Designing a nanobody against a Thraustochytriaceae UBC core domain

The target is a UBC core domain-containing protein from Thraustochytriaceae.

Target sequence: MANVIVPRSFKLLEELEQGEKGGGVPANHAGFISYGLNDSEDITLSYWNASIIGPQNTALGDRIYSLKIYCDESYPDHPPLVTFITKINMNGVDQNTGRCAKMPGWNRDCSIATCLCYLREQMVRASKLQQPPENSEY

Starting nanobody, numbered sequentially along the chain: DVQLQESGGGLVQAGGSLRLSCAASGSLSSYLGVGWWRQAPGKEREFVARINKLGTIRLADSVKGRFTISIDSAENTLALQMNRLKPEDTAVYYCFAANARIYWGQGTQVTVSS

Predicted complex (target, then binder):
């Protein structure tokens, strides 16, 4: 019996369409997360950019964080590799490189938006940590 | 590539007003956020004001009560109304637009003389 497996390219094309329409995120993150391809002509759908606005009423609030995202050939079996471009002091982010630890509980039904929402939720937990200067980059 | 062009900068006496404008390629409603940053000589670039895609406005504490950020949807322009200007407001003011990446304009000089 074959299970229906969504092909990588089909899933990523749907994510691109959702990102363009502002979909794919819960209401509490709507308006604070954006993502799309680094190059609109990247037929491999591998290299993405994202932005997150830090949660209100936190030390990260109103800062805009830029990220780069890589989806390898095994996506979504493999989670995306997510790296902050903008410096952030937060658990699960390498303070030298900006590389994010793998999102807990990743599975094939998760998405780029899932990762970004997870990170924004973690920013609330980082609210008491001293942050790097705004605009600093790795 | 996103194209951003600021205008409205100049020299003004302390207590005066200026209105900055930013024209963007494409609809301003398509960006996650749009706003203004500034950089004074020898200082780090600092946040001034932002409107996000849902219309939520944020102003830096240093400009609250004096600056107003707005979008003219008919003209598709972002504006920064700056009142009660102080010499400390002297800086190059940059328009920015954020979607998956953050884009910056070329900047417009604001000089506030005492």
């Amino acid at each position: 019996m074959a299970n229906v497996i969504v092909p990588r390219s089909f899933k990523l094309l749907e994510e691109l369409e959702q990102g363009e329409k502002g979909g794919g995120v819960p209401a509490n993150h709507a308006g604070f997360i954006s993502y799309g391809l680094n190059d609109s002509e990247d037929i491999t759908l591998s290299y993405w950019n994202a932005s997150i606005i830090g949660p209100q009423n936190t030390a990260l609030g109103d800062r805009i964080y830029s990220l780069k995202i890589y989806c390898d050939e095994s996506y979504p079996d493999h989670p995306p590799l997510v790296t902050f471009i903008t410096k952030i002091n937060m658990n699960g982010v390498d303070q030298n490189t900006g590389r994010c630890a793998k999102m807990p509980g990743w599975n094939r039904d998760c998405s780029i938006a899932t990762c970004l929402c997870y990170l924004r939720e973690q920013m609330v937990r980082a609210s008491k940590l001293q942050q790097p200067p705004e605009n600093s980059e790795y | 590539d996103v194209q951003l062009q600021e205008s409205g900068g100049g020299l003004v006496q302390a207590g005066g007003s200026l209105r900055l404008s930013c024209a963007a390629s494409g609809s301003l409603s398509s960006y996650l956020g749009v706003g203004w940053w500034r950089q004074a000589p020898g200082k780090e670039r600092e946040f001034v004001a932002r409107i996000n895609k849902l219309g939520t406005i944020r102003l830096a504490d240093s400009v609250k009560g004096r600056f107003t950020i707005s979008i003219d949807s008919a003209e598709n322009t972002l504006a920064l109304q700056m009142n009660r200007l102080k010499p400390e407001d002297t800086a190059v003011y940059y328009c920015f637009a954020a979607n998956a990446r953050i884009y910056w304009g070329q900047g417009t000089q604001v000089t506030v003389s005492s």

Every structure and binding outcome here is computed, and none has been measured.

The first candidate combines Leu32Phe, Asn52Ser and Ala100Thr. In the starting binder, Leu32 (CDR1) rests against target Phe32, Ser34, Ser51 and Ile53, while Asn52 (CDR2) grazes target Ile53. Ala100 (CDR3) touches target Tyr35 and hydrogen-bonds through its backbone to target Ser34 and Ala50. Would you keep this candidate or drop it? Drop it; predicted binding suffers badly, and no reliable pose emerges. Extra bulk at 32 or 100 may crowd the interface, but no single substitution can be blamed. The starting design remains the baseline, the best so far.

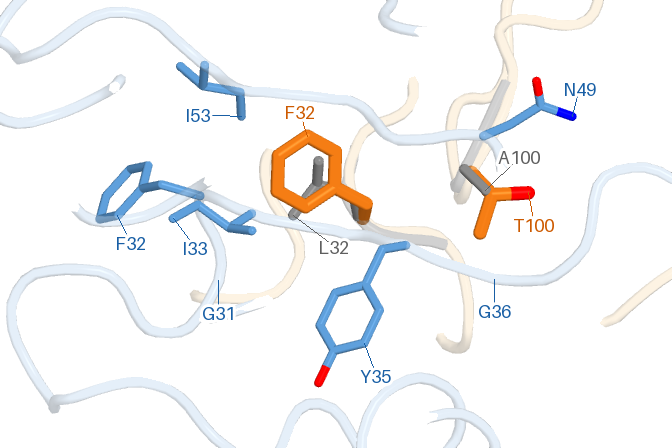
Leu32Phe and Ala100Thr near target Phe32, Tyr35 and Ile53, with old side chains gray, new ones orange and target residues blue. The close-ups each come from a single predicted structure, whose polar contacts are dashed; the discussion ignores those that don't recur across predictions.

Leu54Thr replaces a CDR2 leucine that has no steady contact with the target. Is this a favourable change? Yes, predicted binding improves. Thr54 settles against target Phe32, perhaps because a shorter, partly polar side chain fits beside the ring more easily. This candidate becomes the baseline.

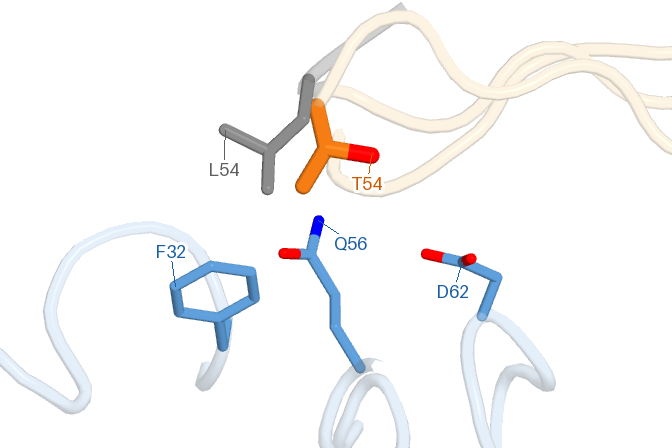
Leu54Thr with target Phe32, Gln56 and Asp62, the old binder laid onto the new pose.

Ile102Thr alters a CDR3 residue that only brushes target Ser66. In which direction does it push binding? Sharply upward, in the prediction. Thr102 has no steady target contact itself, but elsewhere binder Thr56 gains a hydrogen bond to target Asp62, binder Arg58 gains one to the backbone of target Gly61, and binder Asn99 meets target Ser34. The benefit seems indirect, possibly through how CDR3 sits. Thr102 joins Thr54 in the baseline.

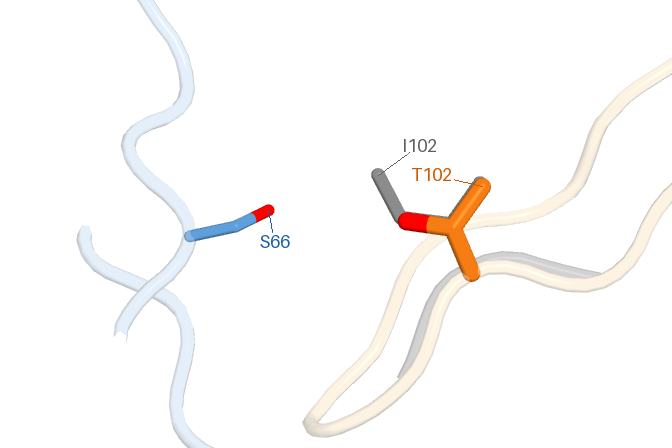
Ile102Thr beside target Ser66.

Thr102Val swaps the hydroxyl of that non-contacting threonine for a methyl group. Does this tend to improve or spoil binding? It is predicted to spoil it. Val102 brushes target Ser66, as isoleucine did, while binder Asn52 and Thr56 lose their hydrogen bonds to target Asp62. Valine and threonine have nearly the same shape, so polarity probably matters more than size here. Thr102 stays.

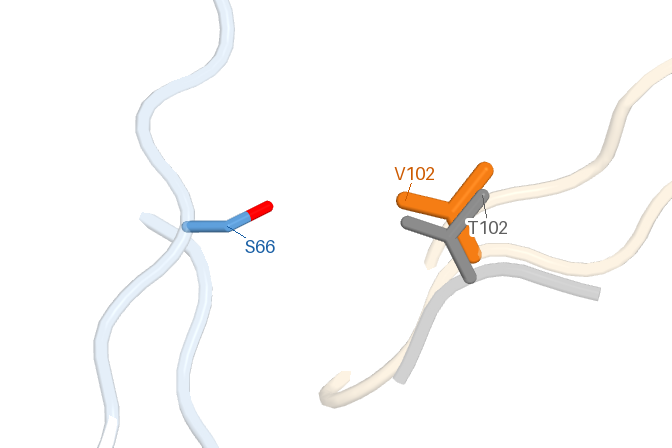
Thr102Val beside target Ser66.

Ala100Met lengthens a residue that now touches target Tyr35 and Asn49 and bonds through its backbone to target Ser34. Should we keep it or drop it? Drop it; modelled binding suffers. Methionine retains the bond and spreads onto target Ser34, Gly36 and Ala50, but binder Asn99 loses its packing on target Ser34, and binder Arg101 gives up target Asn49 while bonding to the backbone of target Leu37. The longer side chain seems to displace its neighbours, so touching more of the target need not help.

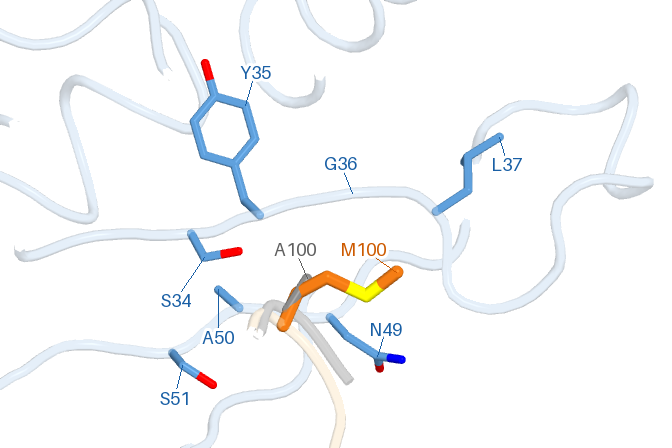
Ala100Met among target Ser34, Tyr35, Gly36, Asn49 and Ala50.

Gly33Leu adds a side chain in CDR1, where the glycine lies just within reach of target Ile64. Could you say whether this is favourable? No, the prediction is strongly unfavourable, with no dependable pose. Although target Ile64 offers a hydrophobic partner, there is probably too little room for leucine in this arrangement. The baseline stands.

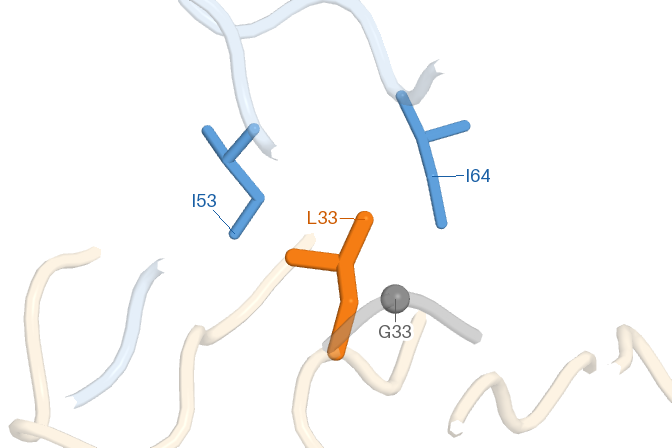
Gly33Leu near target Ile53 and Ile64.

Ala100Asp puts a negative charge on the binder residue that lies against target Tyr35 and Asn49 and bonds to target Ser34. Which way does binding move? Downward, by prediction. The backbone bond survives and Asp100 reaches target Gly36, but its charge finds no partner, which is likely costly at an interface. Binder Asn52 and Thr56 also lose their hydrogen bonds to target Asp62. Ala100 stays.

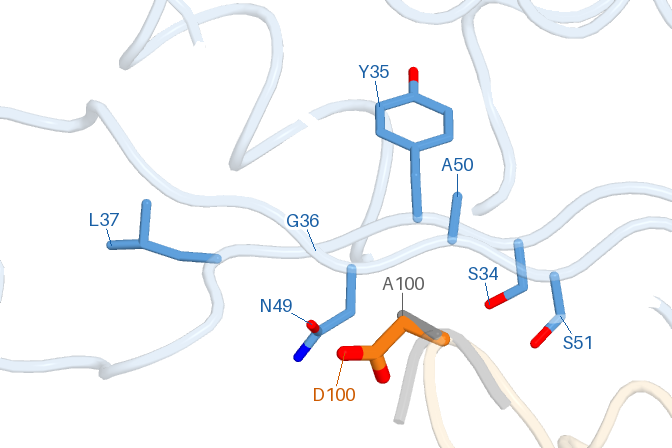
Ala100Asp among target Ser34, Tyr35, Gly36 and Asn49.

Arg58Lys changes a CDR2 residue that forms a salt bridge with target Glu134, touches target Asp62 and bonds to the backbone of target Gly61. Does the substitution improve binding or spoil it? It seems to do neither in the model. Lysine loses the Gly61 bond but keeps the salt bridge and the Asp62 contact, suggesting that the positive charge is the useful feature. The baseline retains Arg58.

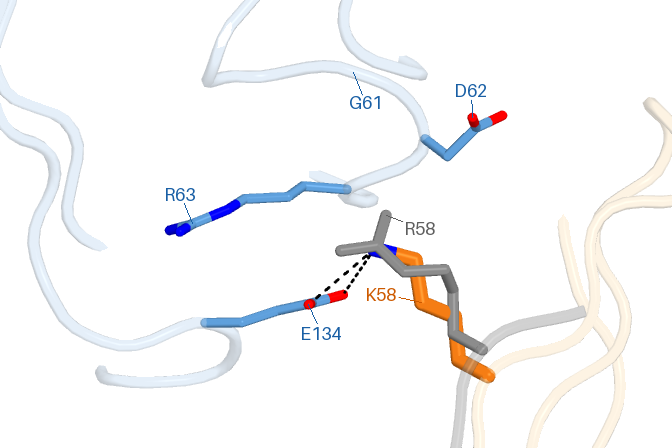
Arg58Lys with target Gly61, Asp62 and Glu134.

Gly33Val, Thr56Arg and Asn99Ser come together. Binder Gly33 grazes target Ile64, Thr56 hydrogen-bonds to target Asp62, and Asn99 touches target Ser34 while its backbone bonds to target Ser51. Is this one to keep or to drop? Drop it; predicted binding falls steeply. The new contacts look attractive: Val33 meets target Ile53 and Ile64, and Arg56 forms a salt bridge with target Asp62 and a hydrogen bond to target Gln56. Ser99, however, keeps only the backbone bond, and binder Asn52 loses its bond to target Asp62. Crowding at 33 would echo the leucine result, but the three effects cannot be separated.

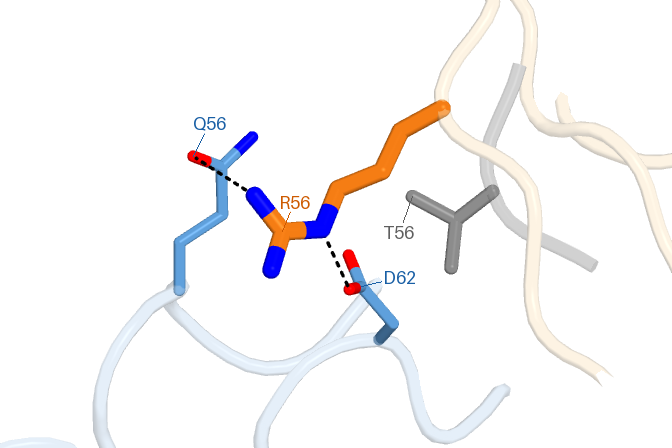
Thr56Arg with target Gln56 and Asp62.

Thr54Ala trims the binder side chain that rests on target Phe32. Is that favourable for binding? No, it is computed to be unfavourable. Alanine only skims target Phe32 and Gln56, and binder Thr56 loses its bond to target Asp62. Since leucine also does worse here, threonine may offer a useful middle size, or its hydroxyl may help. It stays in the baseline.

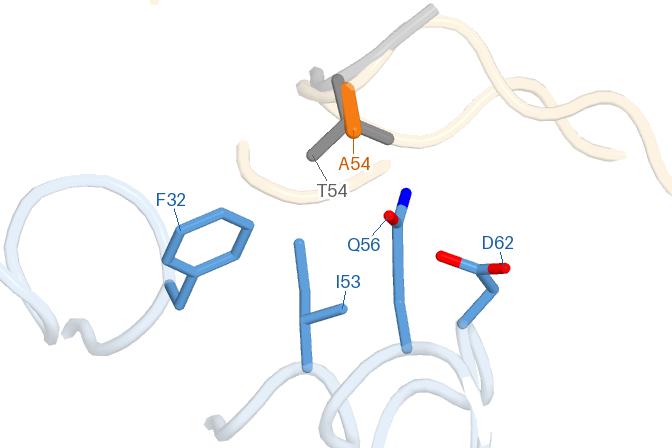
Thr54Ala near target Phe32, Ile53, Gln56 and Asp62.

Gly33Ala, Asn52Leu and Ala98Gln touch all three CDRs. Binder Gly33 hardly reaches target Ile64, Asn52 bonds to the backbone of target Asp62, and Ala98 has no steady contact. In which direction do they push binding? Upward, according to the prediction. Ala33 now rests on target Ile64, and Leu52 covers target Ile53, Asp62 and Ile64. Gln98 also meets Ile64 and hydrogen-bonds to target Ser51 and Ser66. Covering the isoleucines while pairing with the serines plausibly outweighs the hydrogen bonds lost at binder positions 52, 56 and 58. The credit belongs to the set, and all three enter the baseline.

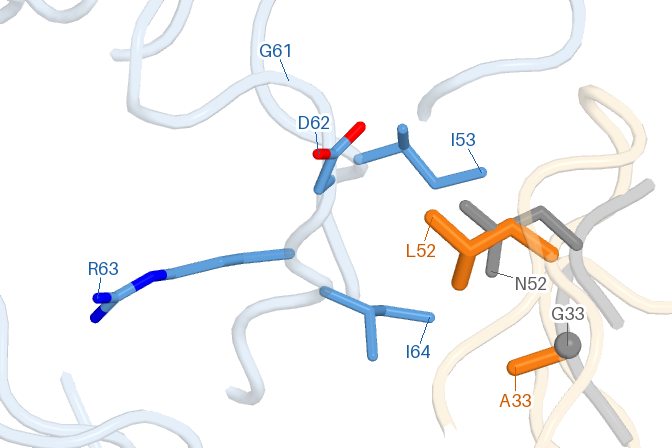
Asn52Leu and Gly33Ala with target Ile53, Asp62 and Ile64.

Leu32Lys introduces a charge where the binder's leucine nestles among target Phe32, Ile33, Ser34, Ser51, Ile53 and Ile64. Would you expect it to improve or spoil binding? The prediction is that it spoils it. Lysine hydrogen-bonds to target Ser34 and touches Gly31, Phe32 and Ile53, but loses Ile33, Ser51 and Ile64. Binder Leu52 and Thr54 also slip off target Ile53. This largely hydrophobic patch probably suits a branched, nonpolar side chain better, and Leu32 stays.

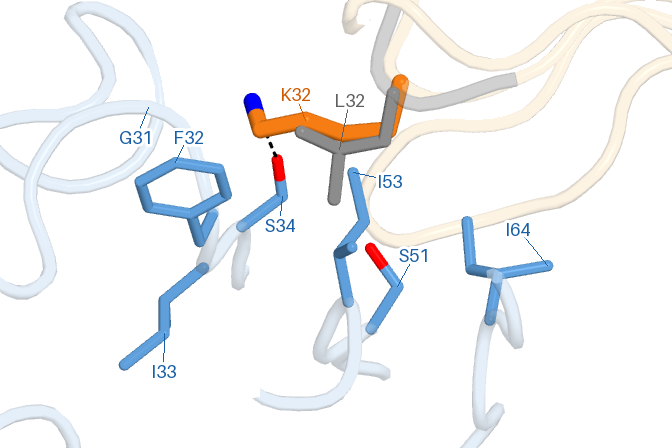
Leu32Lys among target Phe32, Ser34, Ile53 and Ile64.

The next candidate carries Thr54Arg, Thr56Asn and Ala100Ser. Binder Thr54 lies on target Phe32 and Ile53, Thr56 on target Asp62, and Ala100 on target Tyr35 and Asn49, its backbone bonded to target Ser34. Would you keep or drop it? Either way; predicted binding hardly shifts. Arg54 still touches target Phe32 and bonds to the backbone of target Ala30, Asn56 bonds to target Asp62, and Ser100 adds a bond to target Ser51. Losses may offset these gains, including the salt bridge between binder Arg50 and target Glu134. The baseline is unchanged.

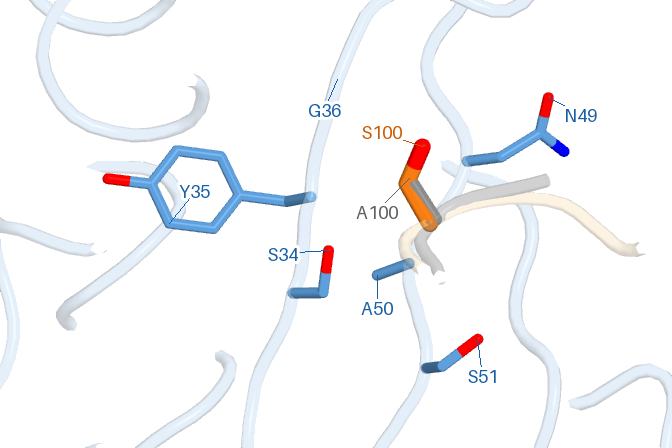
Ala100Ser with target Ser34, Tyr35, Asn49 and Ser51.

Ala33Pro, Leu52Gln and Thr54Ile replace binder residues that together cover target Phe32, Ile53, Asp62 and Ile64. Is the combination favourable? No, it is predicted to be highly unfavourable, and the model finds no convincing pose. Proline may distort the backbone, and glutamine puts a polar group against the isoleucines, but neither explanation is tested alone. None of the three is carried forward.

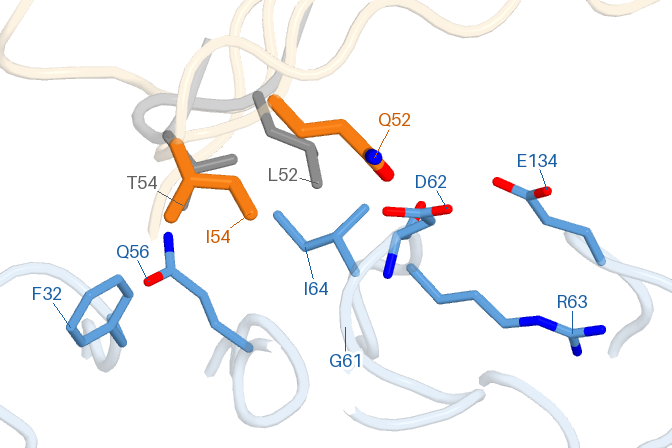
Leu52Gln and Thr54Ile near target Phe32, Asp62 and Ile64, the variant laid onto the earlier design's pose.

Lys53Ala shortens a CDR2 residue that makes glancing contact with target Gly31 and Ile53. Where does this push binding? Nowhere much; the prediction stays put. Alanine grazes the same residues, so the lysine's length and charge appear to contribute little. The baseline keeps Lys53.

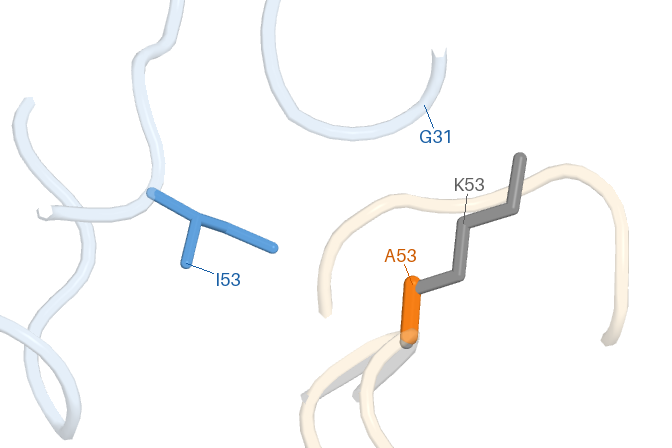
Lys53Ala near target Gly31 and Ile53.

Ala33Phe, Arg50Ala and Gln98Thr are tried together. Binder Ala33 touches target Ile64, and Arg50 in CDR2 bonds to the backbone of target Asp62 and pairs with target Glu134. Gln98 rests on Ile64 and bonds to target Ser51 and Ser66. Do these substitutions tend to improve or spoil binding? They are predicted to spoil it, and the binder adopts a different pose. Phe33 occupies much of the patch that binder Leu32 held, Ala50 has no steady contact, and Thr98 keeps Ile64 and Ser66 but loses Ser51. The bulky ring may force the shift, though the lost polar links could matter as much. The baseline holds.

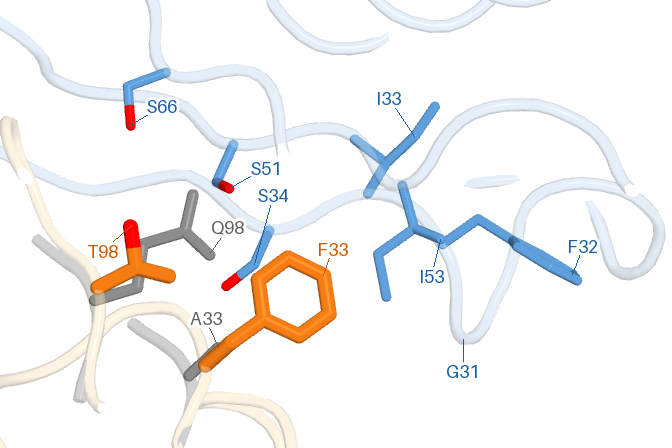
Ala33Phe and Gln98Thr near target Phe32, Ser51, Ile53 and Ser66, the old binder laid onto the new pose.

The best design overall carries Gly33Ala, Asn52Leu, Leu54Thr, Ala98Gln and Ile102Thr. It is predicted to bind far better than the start, with a confidently modelled interface.

Final sequence: DVQLQESGGGLVQAGGSLRLSCAASGSLSSYLAVGWWRQAPGKEREFVARILKTGTIRLADSVKGRFTISIDSAENTLALQMNRLKPEDTAVYYCFAQNARTYWGQGTQVTVSS

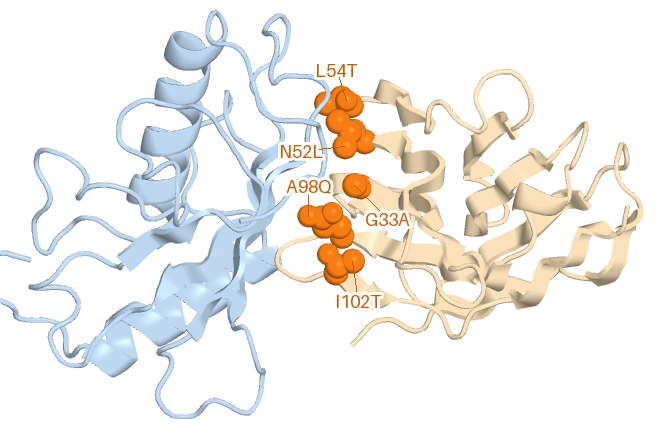
The final complex, with the target pale blue, the binder pale orange and side chains that differ from the start as orange spheres.

The predictions favor a binder that covers target Phe32, Ile53 and Ile64 with modestly sized side chains: leucine at binder positions 32 and 52, alanine at 33 and threonine at 54. They favor polar partners around that patch, with binder Gln98 reaching target Ser51 and Ser66 and positive charges at 50 and 58 facing target Glu134; lysine serves about as well as arginine at 58. The support for Ala33, Leu52 and Gln98 comes only as a group, and Arg50 is never changed alone.

In CDR3, the predictions favor backbone bonds from binder positions 99 and 100 to target Ser51 and Ser34, a small uncharged residue at 100, and threonine at 102, even without a steady contact. They argue against lysine at 32, anything larger than alanine at 33, leucine or alanine at 54, methionine or aspartate at 100, and valine or isoleucine at 102.